Side chains at the interface of a minibinder and a DUF6593 protein

The starting design is a 74-residue minibinder that lays two helices and an acidic leading loop against its target, a DUF6593 domain-containing protein from Psathyrellaceae. Nothing here has been assayed: all structures and effects on binding are a model's predictions.

Target sequence: MADSTFDPSASRLSFESTETLIDASPLILKFNRRSVTNATIYSHTFPVYRISTNKDGTKTDVYDTLGNETRIATIKRREFLPDVIKYRNRGNGTAANDVVKINNWLKYEKLEGGLTGVSFDSTCGQLTWRYGQLERYRLALYKSKDFSNPIAYLDLSEPGIPILLRISPGYQYLVEDILMSALILEYKLKMFERLKKHDLLYGPILGSLVSFR

Starting design: DDDEDDLTPEQKAAIRKKIAEELSPEIREVAEAIRKALKSGGDGILEIAMILSNEEKLLSDKIKKIVKKVKKKN

The two are predicted to dock like this:
Amino acid sequence: MADSTFDPSASRLSFESTETLIDASPLILKFNRRSVTNATIYSHTFPVYRISTNKDGTKTDVYDTLGNETRIATIKRREFLPDVIKYRNRGNGTAANDVVKINNWLKYEKLEGGLTGVSFDSTCGQLTWRYGQLERYRLALYKSKDFSNPIAYLDLSEPGIPILLRISPGYQYLVEDILMSALILEYKLKMFERLKKHDLLYGPILGSLVSFR
Amino acid sequence: DDDEDDLTPEQKAAIRKKIAEELSPEIREVAEAIRKALKSGGDGILEIAMILSNEEKLLSDKIKKIVKKVKKKN
């Protein structure tokens, strides 16, 4: 090949995000239990988040455990009205009214090939979760225009092994949205699996169908 | 804005009854769509979640009205 070795080996950051953090390492979040409703989440040996759910499962709180146990978000699951999430003050301008309908934030969409994805907007563009597309990963997050490499994934394929949430280098600043969307989506997937197992999807399931919306 | 945390068990039972009476055809349609998605094979679980999310848009205003009616009674 002609003299292409003189191209500067400049490190190219993704230009779709100018607010990428300088940390080049992946963020690996390890759950101390196989639960998305009650667990402590660690980065290396340090607890960084705690997930707590009330007895009837209608309220899940997530706390930032670095420093002060500050509540970063509350998920409210309601029987009749749509589910909502309340974020603590975010830099995205939602401080005055922090309560958001989950279905206004996480959008289920048909993807190419007849598959279903779950999309949300972020400061680096639209992101899409896909289910079961990688052999090892239950959920994988992509930029919606680029399904070649995930920017995060949730690994819970092996019983007895901790749940891991891995966020690719350069995307750690999205950790709260990635975490909260993963917790919400995995909870719904588990509940749908339970409905299928108990044959509730084949019979009259009035209260259950209302509750899962 | 709307909150169901202050509903009594009696109010919840009344809401469930009204949903069954007024929205049973819509709920049966959703259940049938879910059954069909399950029979088609593949990864049906996320498709089920999409069906439920779409039906939530259709049913949400009707259910909200039922909740408000039951809350106004004393």

The binder's E4 hydrogen-bonds to the backbone of a target loop at E79, F80 and L81, while binder residues including L7, I15, I19 and I63 gather around F80. On the binder's second helix, I45, L46, A49 and M50 cover a patch that includes the target's Y108, Y131 and F192. Each round makes swaps in the best binder so far, called the parent sequence. Swaps come in groups, so explanations for individual ones are inferences.

Round 1 swaps I to T at position 15, L to F at 38 and L to N at 59. The old residues respectively touch the target's F80, touch K196 and graze R213. Probably, these swaps leave the binder holding the target far less tightly. No reliable pose emerges, so contacts cannot explain the result, though making two hydrophobic helix positions polar may loosen the packing.

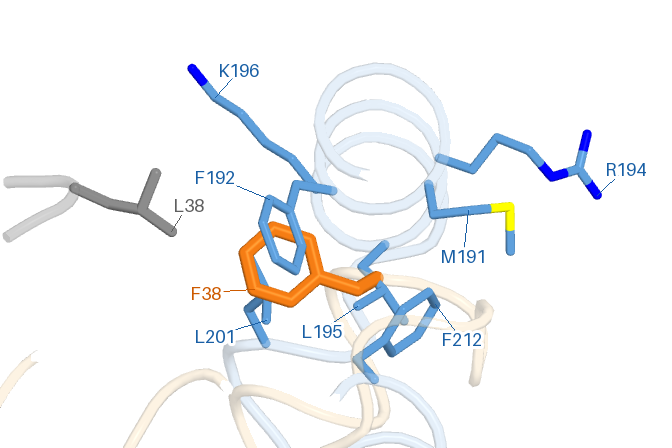
L to F at position 38, overlaid on the earlier pose near target F192, K196 and L201, with the old side chain gray, the new orange and the target blue. Throughout, dashed lines are the polar contacts of just the one model drawn; the description keeps to bonds found in a majority of the models.

Round 2 swaps A to R at position 31, M to A at 50 and S to Y at 60. Binder A31 and S60 hardly reach the target, while M50 lies against its Y108, E109, K110 and T116. If tested, this variant should come out ahead, and it becomes the parent sequence. R31 hydrogen-bonds to the backbone of target G203, A50 keeps only Y108, and Y60 rests on L81, P82 and K101. The reach gained at two underused positions plausibly outweighs the lost methionine packing.

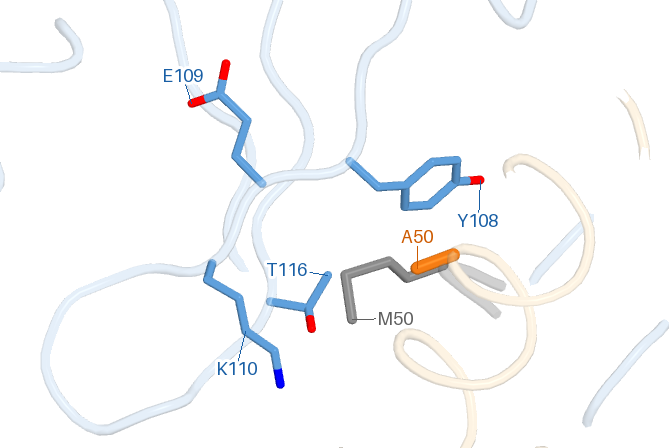
M to A at position 50, beside target Y108, E109, K110 and T116.

Round 3 swaps L to E at position 38, I to V at 45 and S to N at 53. Binder L38 touches target K196 and L201, I45 touches L189, F192, E193 and K196, and S53 touches Y108. The change is predicted to hurt binding. E38 gains a hydrogen bond to target Y202 but leaves L201, V45 falls short of K196, and N53 stays on Y108. Thinner hydrophobic cover may be the cost.

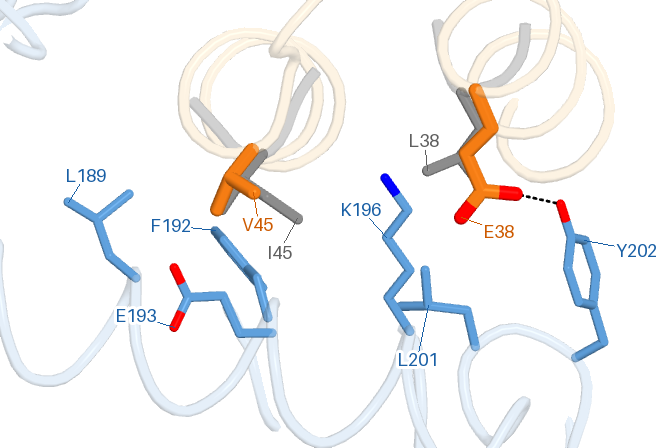
I to V at position 45 and L to E at 38, near target F192, K196 and Y202.

Round 4 swaps D to E at position 3, I to N at 15 and I to V at 45. Binder D3 has no steady partner in the parent sequence, I15 touches target F80, and I45 lies on the helix around F192. The variant will presumably bind far more weakly, and it cannot be placed with confidence. As in round 1, position 15 turns polar, which suggests that it needs a hydrophobic side chain.

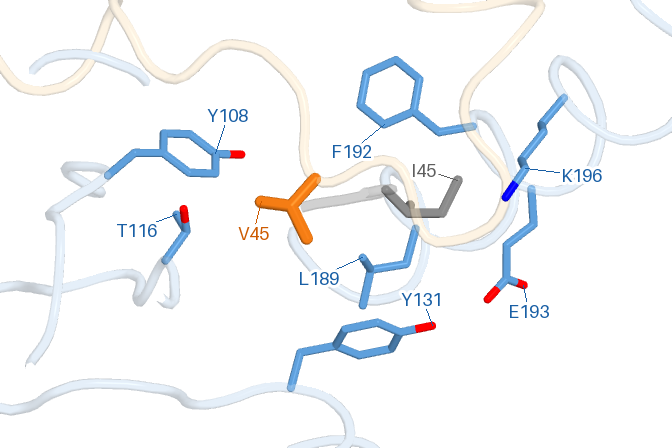
I to V at position 45, overlaid on the earlier pose near target L189, F192 and E193.

Round 5 swaps K to V at position 12, R to T at 31 and K to H at 57. Binder K12 touches target F80, while R31 and K57 hydrogen-bond to the target backbone at G203 and N103. With these swaps, binding should weaken sharply. V12 keeps F80 and T31 finds target I205, but H57 has no steady partner. The shorter side chains seem unable to reach either backbone site.

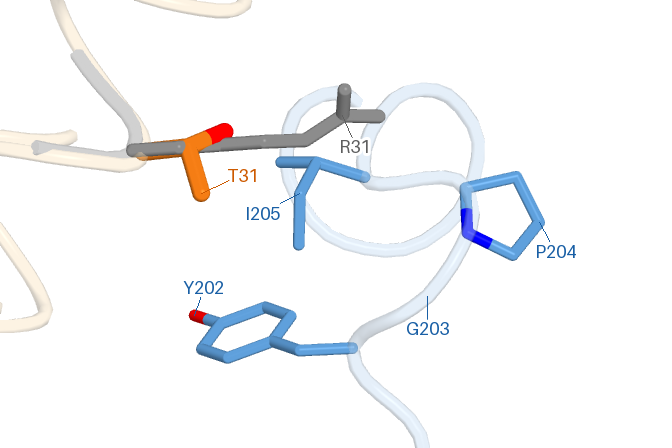
R to T at position 31, beside target G203, P204 and I205.

Round 6 swaps D to F at position 3, L to N at 46 and K to W at 57. Binder D3 is free, L46 sits among target Y108, T116, V118 and Y131, and K57 holds N103. Following the swaps, predicted binding is greatly reduced. F3 and W57 make no lasting contact, N46 only grazes the target, and the pose shifts, costing binder E4 hydrogen bonds. A polar amide probably suits leucine's largely hydrophobic site poorly.

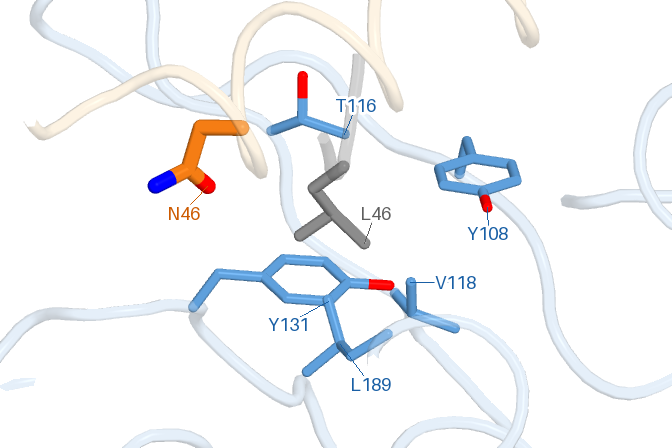
L to N at position 46, among target Y108, T116, V118 and Y131.

Round 7 swaps E to Q at position 4, L to Y at 52 and I to M at 63. Binder E4 grips the target loop's backbone, L52 touches F192 and L209, and I63 touches F80. The resulting binder probably holds on far less tightly. Y52 keeps the same partners, but Q4 loses the bond to target L81 and M63 only brushes F80. A neutral amide may gather backbone NH groups less well than a carboxylate does.

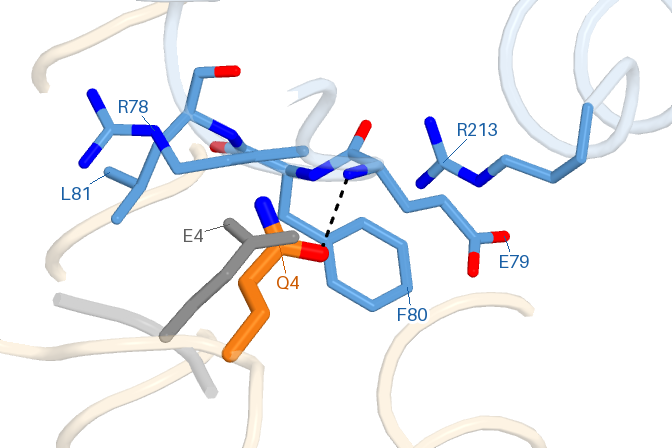
E to Q at position 4, against target R78, E79, F80 and L81.

Round 8 swaps L to V at position 7, S to Y at 53 and K to H at 57, whose old side chains meet target F80, Y108 and N103 respectively. In a test, this variant should fall far behind the parent sequence. Y53 adds contact with target N103, but V7 and H57 both lose their hold. The added ring apparently cannot make up for those losses.

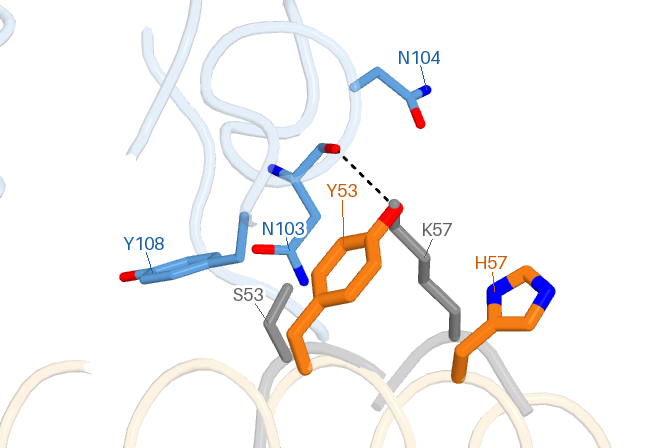
S to Y at position 53 and K to H at 57, near target N103, N104 and Y108.

Round 9 swaps K to I at position 12, R to W at 31 and K to M at 57, replacing the partners of target F80, G203 and N103. The change is expected to hurt binding badly. With no dependable pose, there are no new contacts to read. One possible reason is that hydrophobic side chains cannot reproduce the polar interactions of these basic residues.

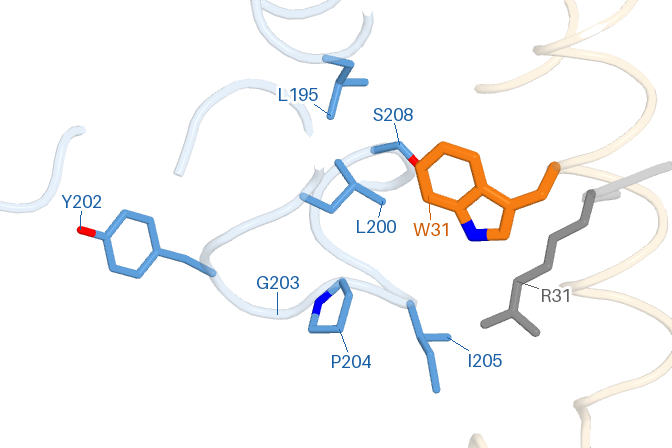
R to W at position 31, near target Y202, G203, P204 and I205.

Round 10 swaps I to W at position 45, L to M at 52 and Y to D at 60. Binder I45 and L52 both touch the area around target F192, and Y60 covers L81, P82 and K101. The variant will presumably bind about on par with the parent sequence, which stays. W45 meets target F192, E193 and L200, and its backbone hydrogen-bonds to Y131. M52 keeps F192, and D60 forms a salt bridge with target K101. New polar contacts may offset lost packing.

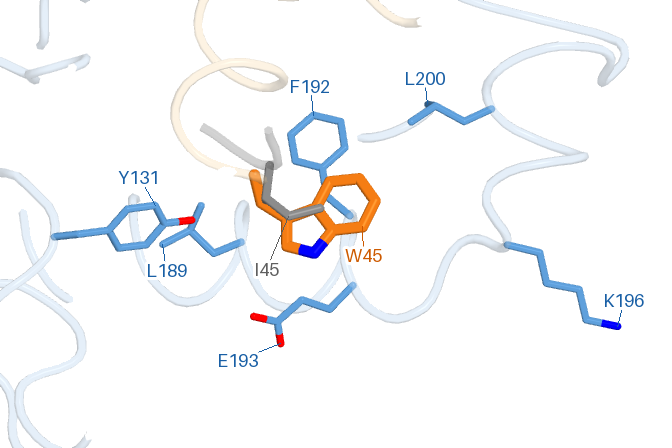
I to W at position 45, among target Y131, F192, E193 and L200.

Round 11 swaps E to L at position 4, L to M at 46 and E to H at 47. Binder E4 bonds to the target's F80 loop, L46 sits by V118 and Y131, and E47 skims K110 and T116. Once these are applied, binding should weaken greatly. M46 reaches target L185 and H47 stays peripheral, while L4 merely touches L81. Leucine's side chain cannot hydrogen-bond, so losing the grip on the loop is the likeliest cause.

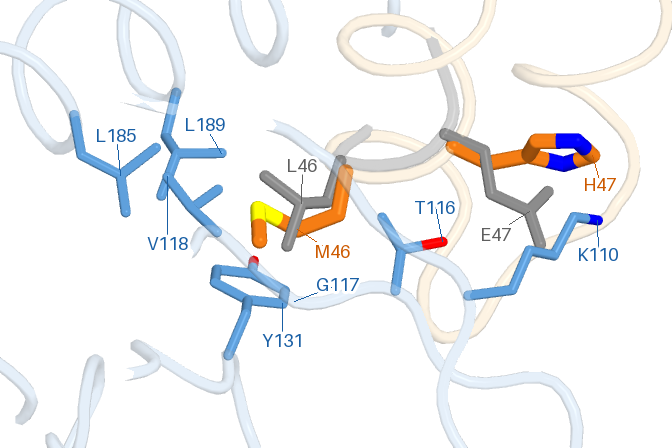
L to M at position 46 and E to H at 47, near target T116, V118, Y131 and L185.

Round 12 swaps L to K at position 38, I to V at 48 and E to K at 56. Binder L38 touches target K196 and L201, and I48 touches F192. Binder E56 rests on target P82 and hydrogen-bonds to N103, close to the like-charged D83. After the swaps, modelled binding is reduced. K56 pairs with D83, and K38 and V48 touch F192, but the pose shifts and binder L46 leaves target V118. The salt bridge may not repay the disturbed packing.

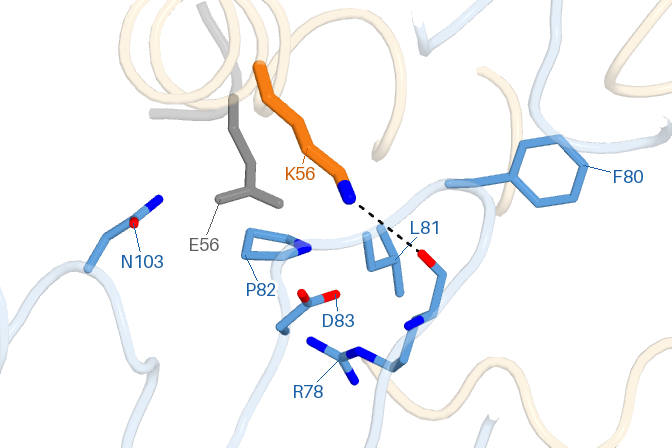
E to K at position 56, beside target P82, D83 and N103.

Round 13 swaps I to L at position 34, E to R at 47 and L to I at 52. Binder I34 touches target L201, E47 skims K110 and T116, and L52 touches F192 and L209. Probably, this leaves binding about as tight, and the swaps are not kept. R47 hydrogen-bonds to the backbone of target G114, while L34 eases off L201 and I52 leaves L209. Small gains and losses seem to cancel.

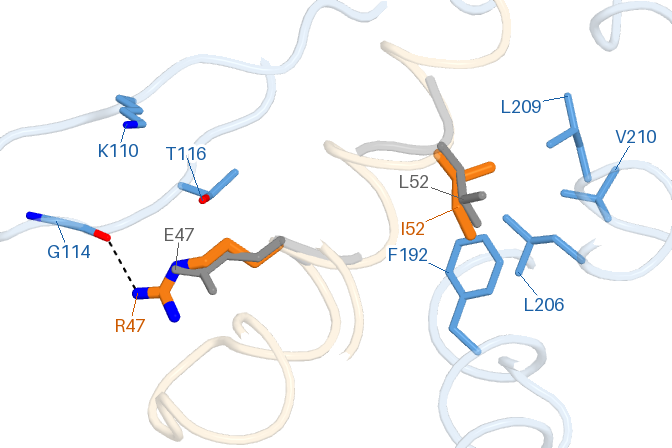
L to I at position 52 and E to R at 47, near target G114, F192 and L209.

Round 14 swaps R to K at position 16, V to K at 30 and A to I at 49. Binder R16 pairs with target E79 and touches F80, V30 has no steady target contact, and A49 meets Y108 and F192. If tested, the variant should trail the parent sequence by a wide margin. Yet K16 keeps its partners, K30 reaches target L209, and I49 adds K188, L189 and F212. Those contacts do not explain the result, though binder L38 and I45 both leave target K196, hinting at a disturbed fit.

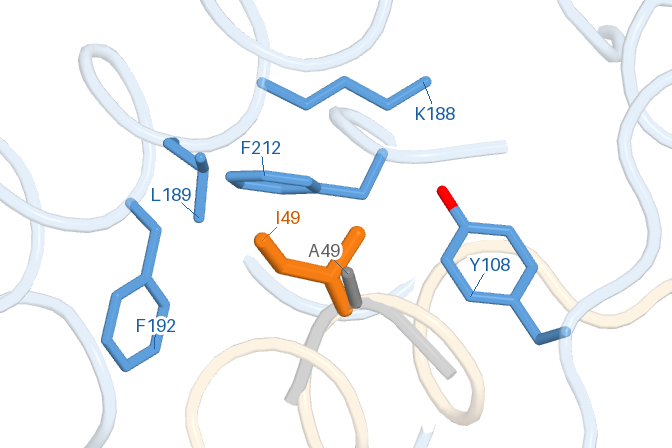
A to I at position 49, among target Y108, K188, L189, F192 and F212.

Round 15 swaps K to R at position 12, L to F at 46 and A to F at 49. Binder K12 touches target F80, L46 touches Y108, T116, V118 and Y131, and A49 touches Y108 and F192. The change is predicted to help binding, and this variant becomes the parent sequence. R12 adds a salt bridge to target E79. F46 extends to target G117, W129, R130, L139 and L185, and F49 adds K188 and L189. The rings likely fill spare room between the target's strands and helix, though the salt bridge may share the credit.

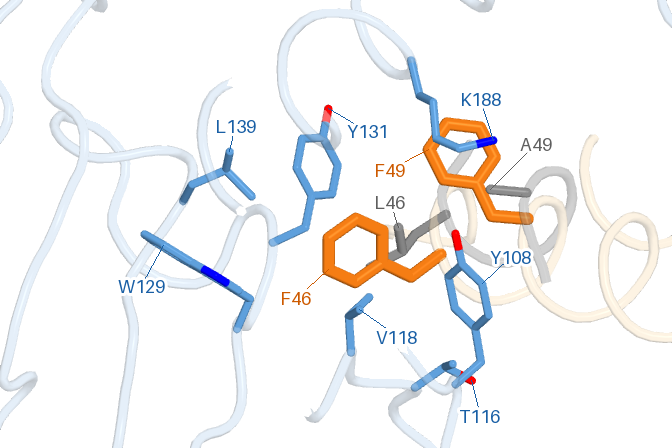
L to F at position 46 and A to F at 49, among target Y108, W129, Y131, L139 and K188.

Round 16 swaps D to E at position 2, E to R at 47 and E to D at 55. Binder D2 touches target L81 and hydrogen-bonds through its backbone to R78, while binder E47 and E55 make little or no contact. Following these swaps, computed binding is reduced. E2 and R47 only graze the target, D55 stays free, and binder K57 releases target N103. The loosened contacts at R78 and N103 may account for the decline.

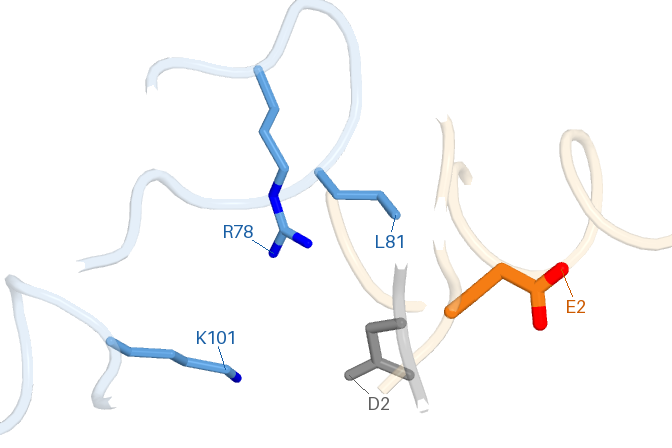
D to E at position 2, near target R78, L81 and K101.

The best design overall comes from round 15 and is predicted to bind far better than the start. It carries R31, A50 and Y60 from round 2, together with R12, F46 and F49.

Final design: DDDEDDLTPEQRAAIRKKIAEELSPEIREVREAIRKALKSGGDGIFEIFAILSNEEKLLYDKIKKIVKKVKKKN

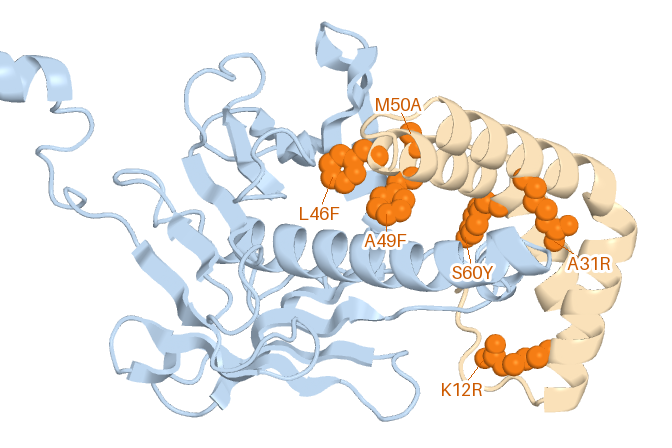
The final complex, with the target pale blue, the binder pale orange and side chains that differ from the start as orange spheres.

The predictions favor a binder that holds two regions of this target. At the target's F80 loop, they favor a carboxylate at binder position 4 for the backbone, hydrophobic side chains at 7, 15, 19 and 63 around the ring, and arginines at 12 and 16 facing E79. At the patch lined by target Y108, W129, Y131 and F192, they favor aromatic rings at binder positions 46 and 49, flanked by hydrophobic residues at 45, 48 and 52. Support comes from binder Y60 on target P82, E56 and K57 at target N103, and R31, which ends up against target P204.

The predictions argue against polar residues at binder positions 15 and 46, neutral ones at 4, charged ones at 38, and replacing R31 or K57, although none of these swaps is tried alone. They also favor keeping the overall fit, since a new salt bridge or extra packing can accompany weaker predicted binding when established contacts slip.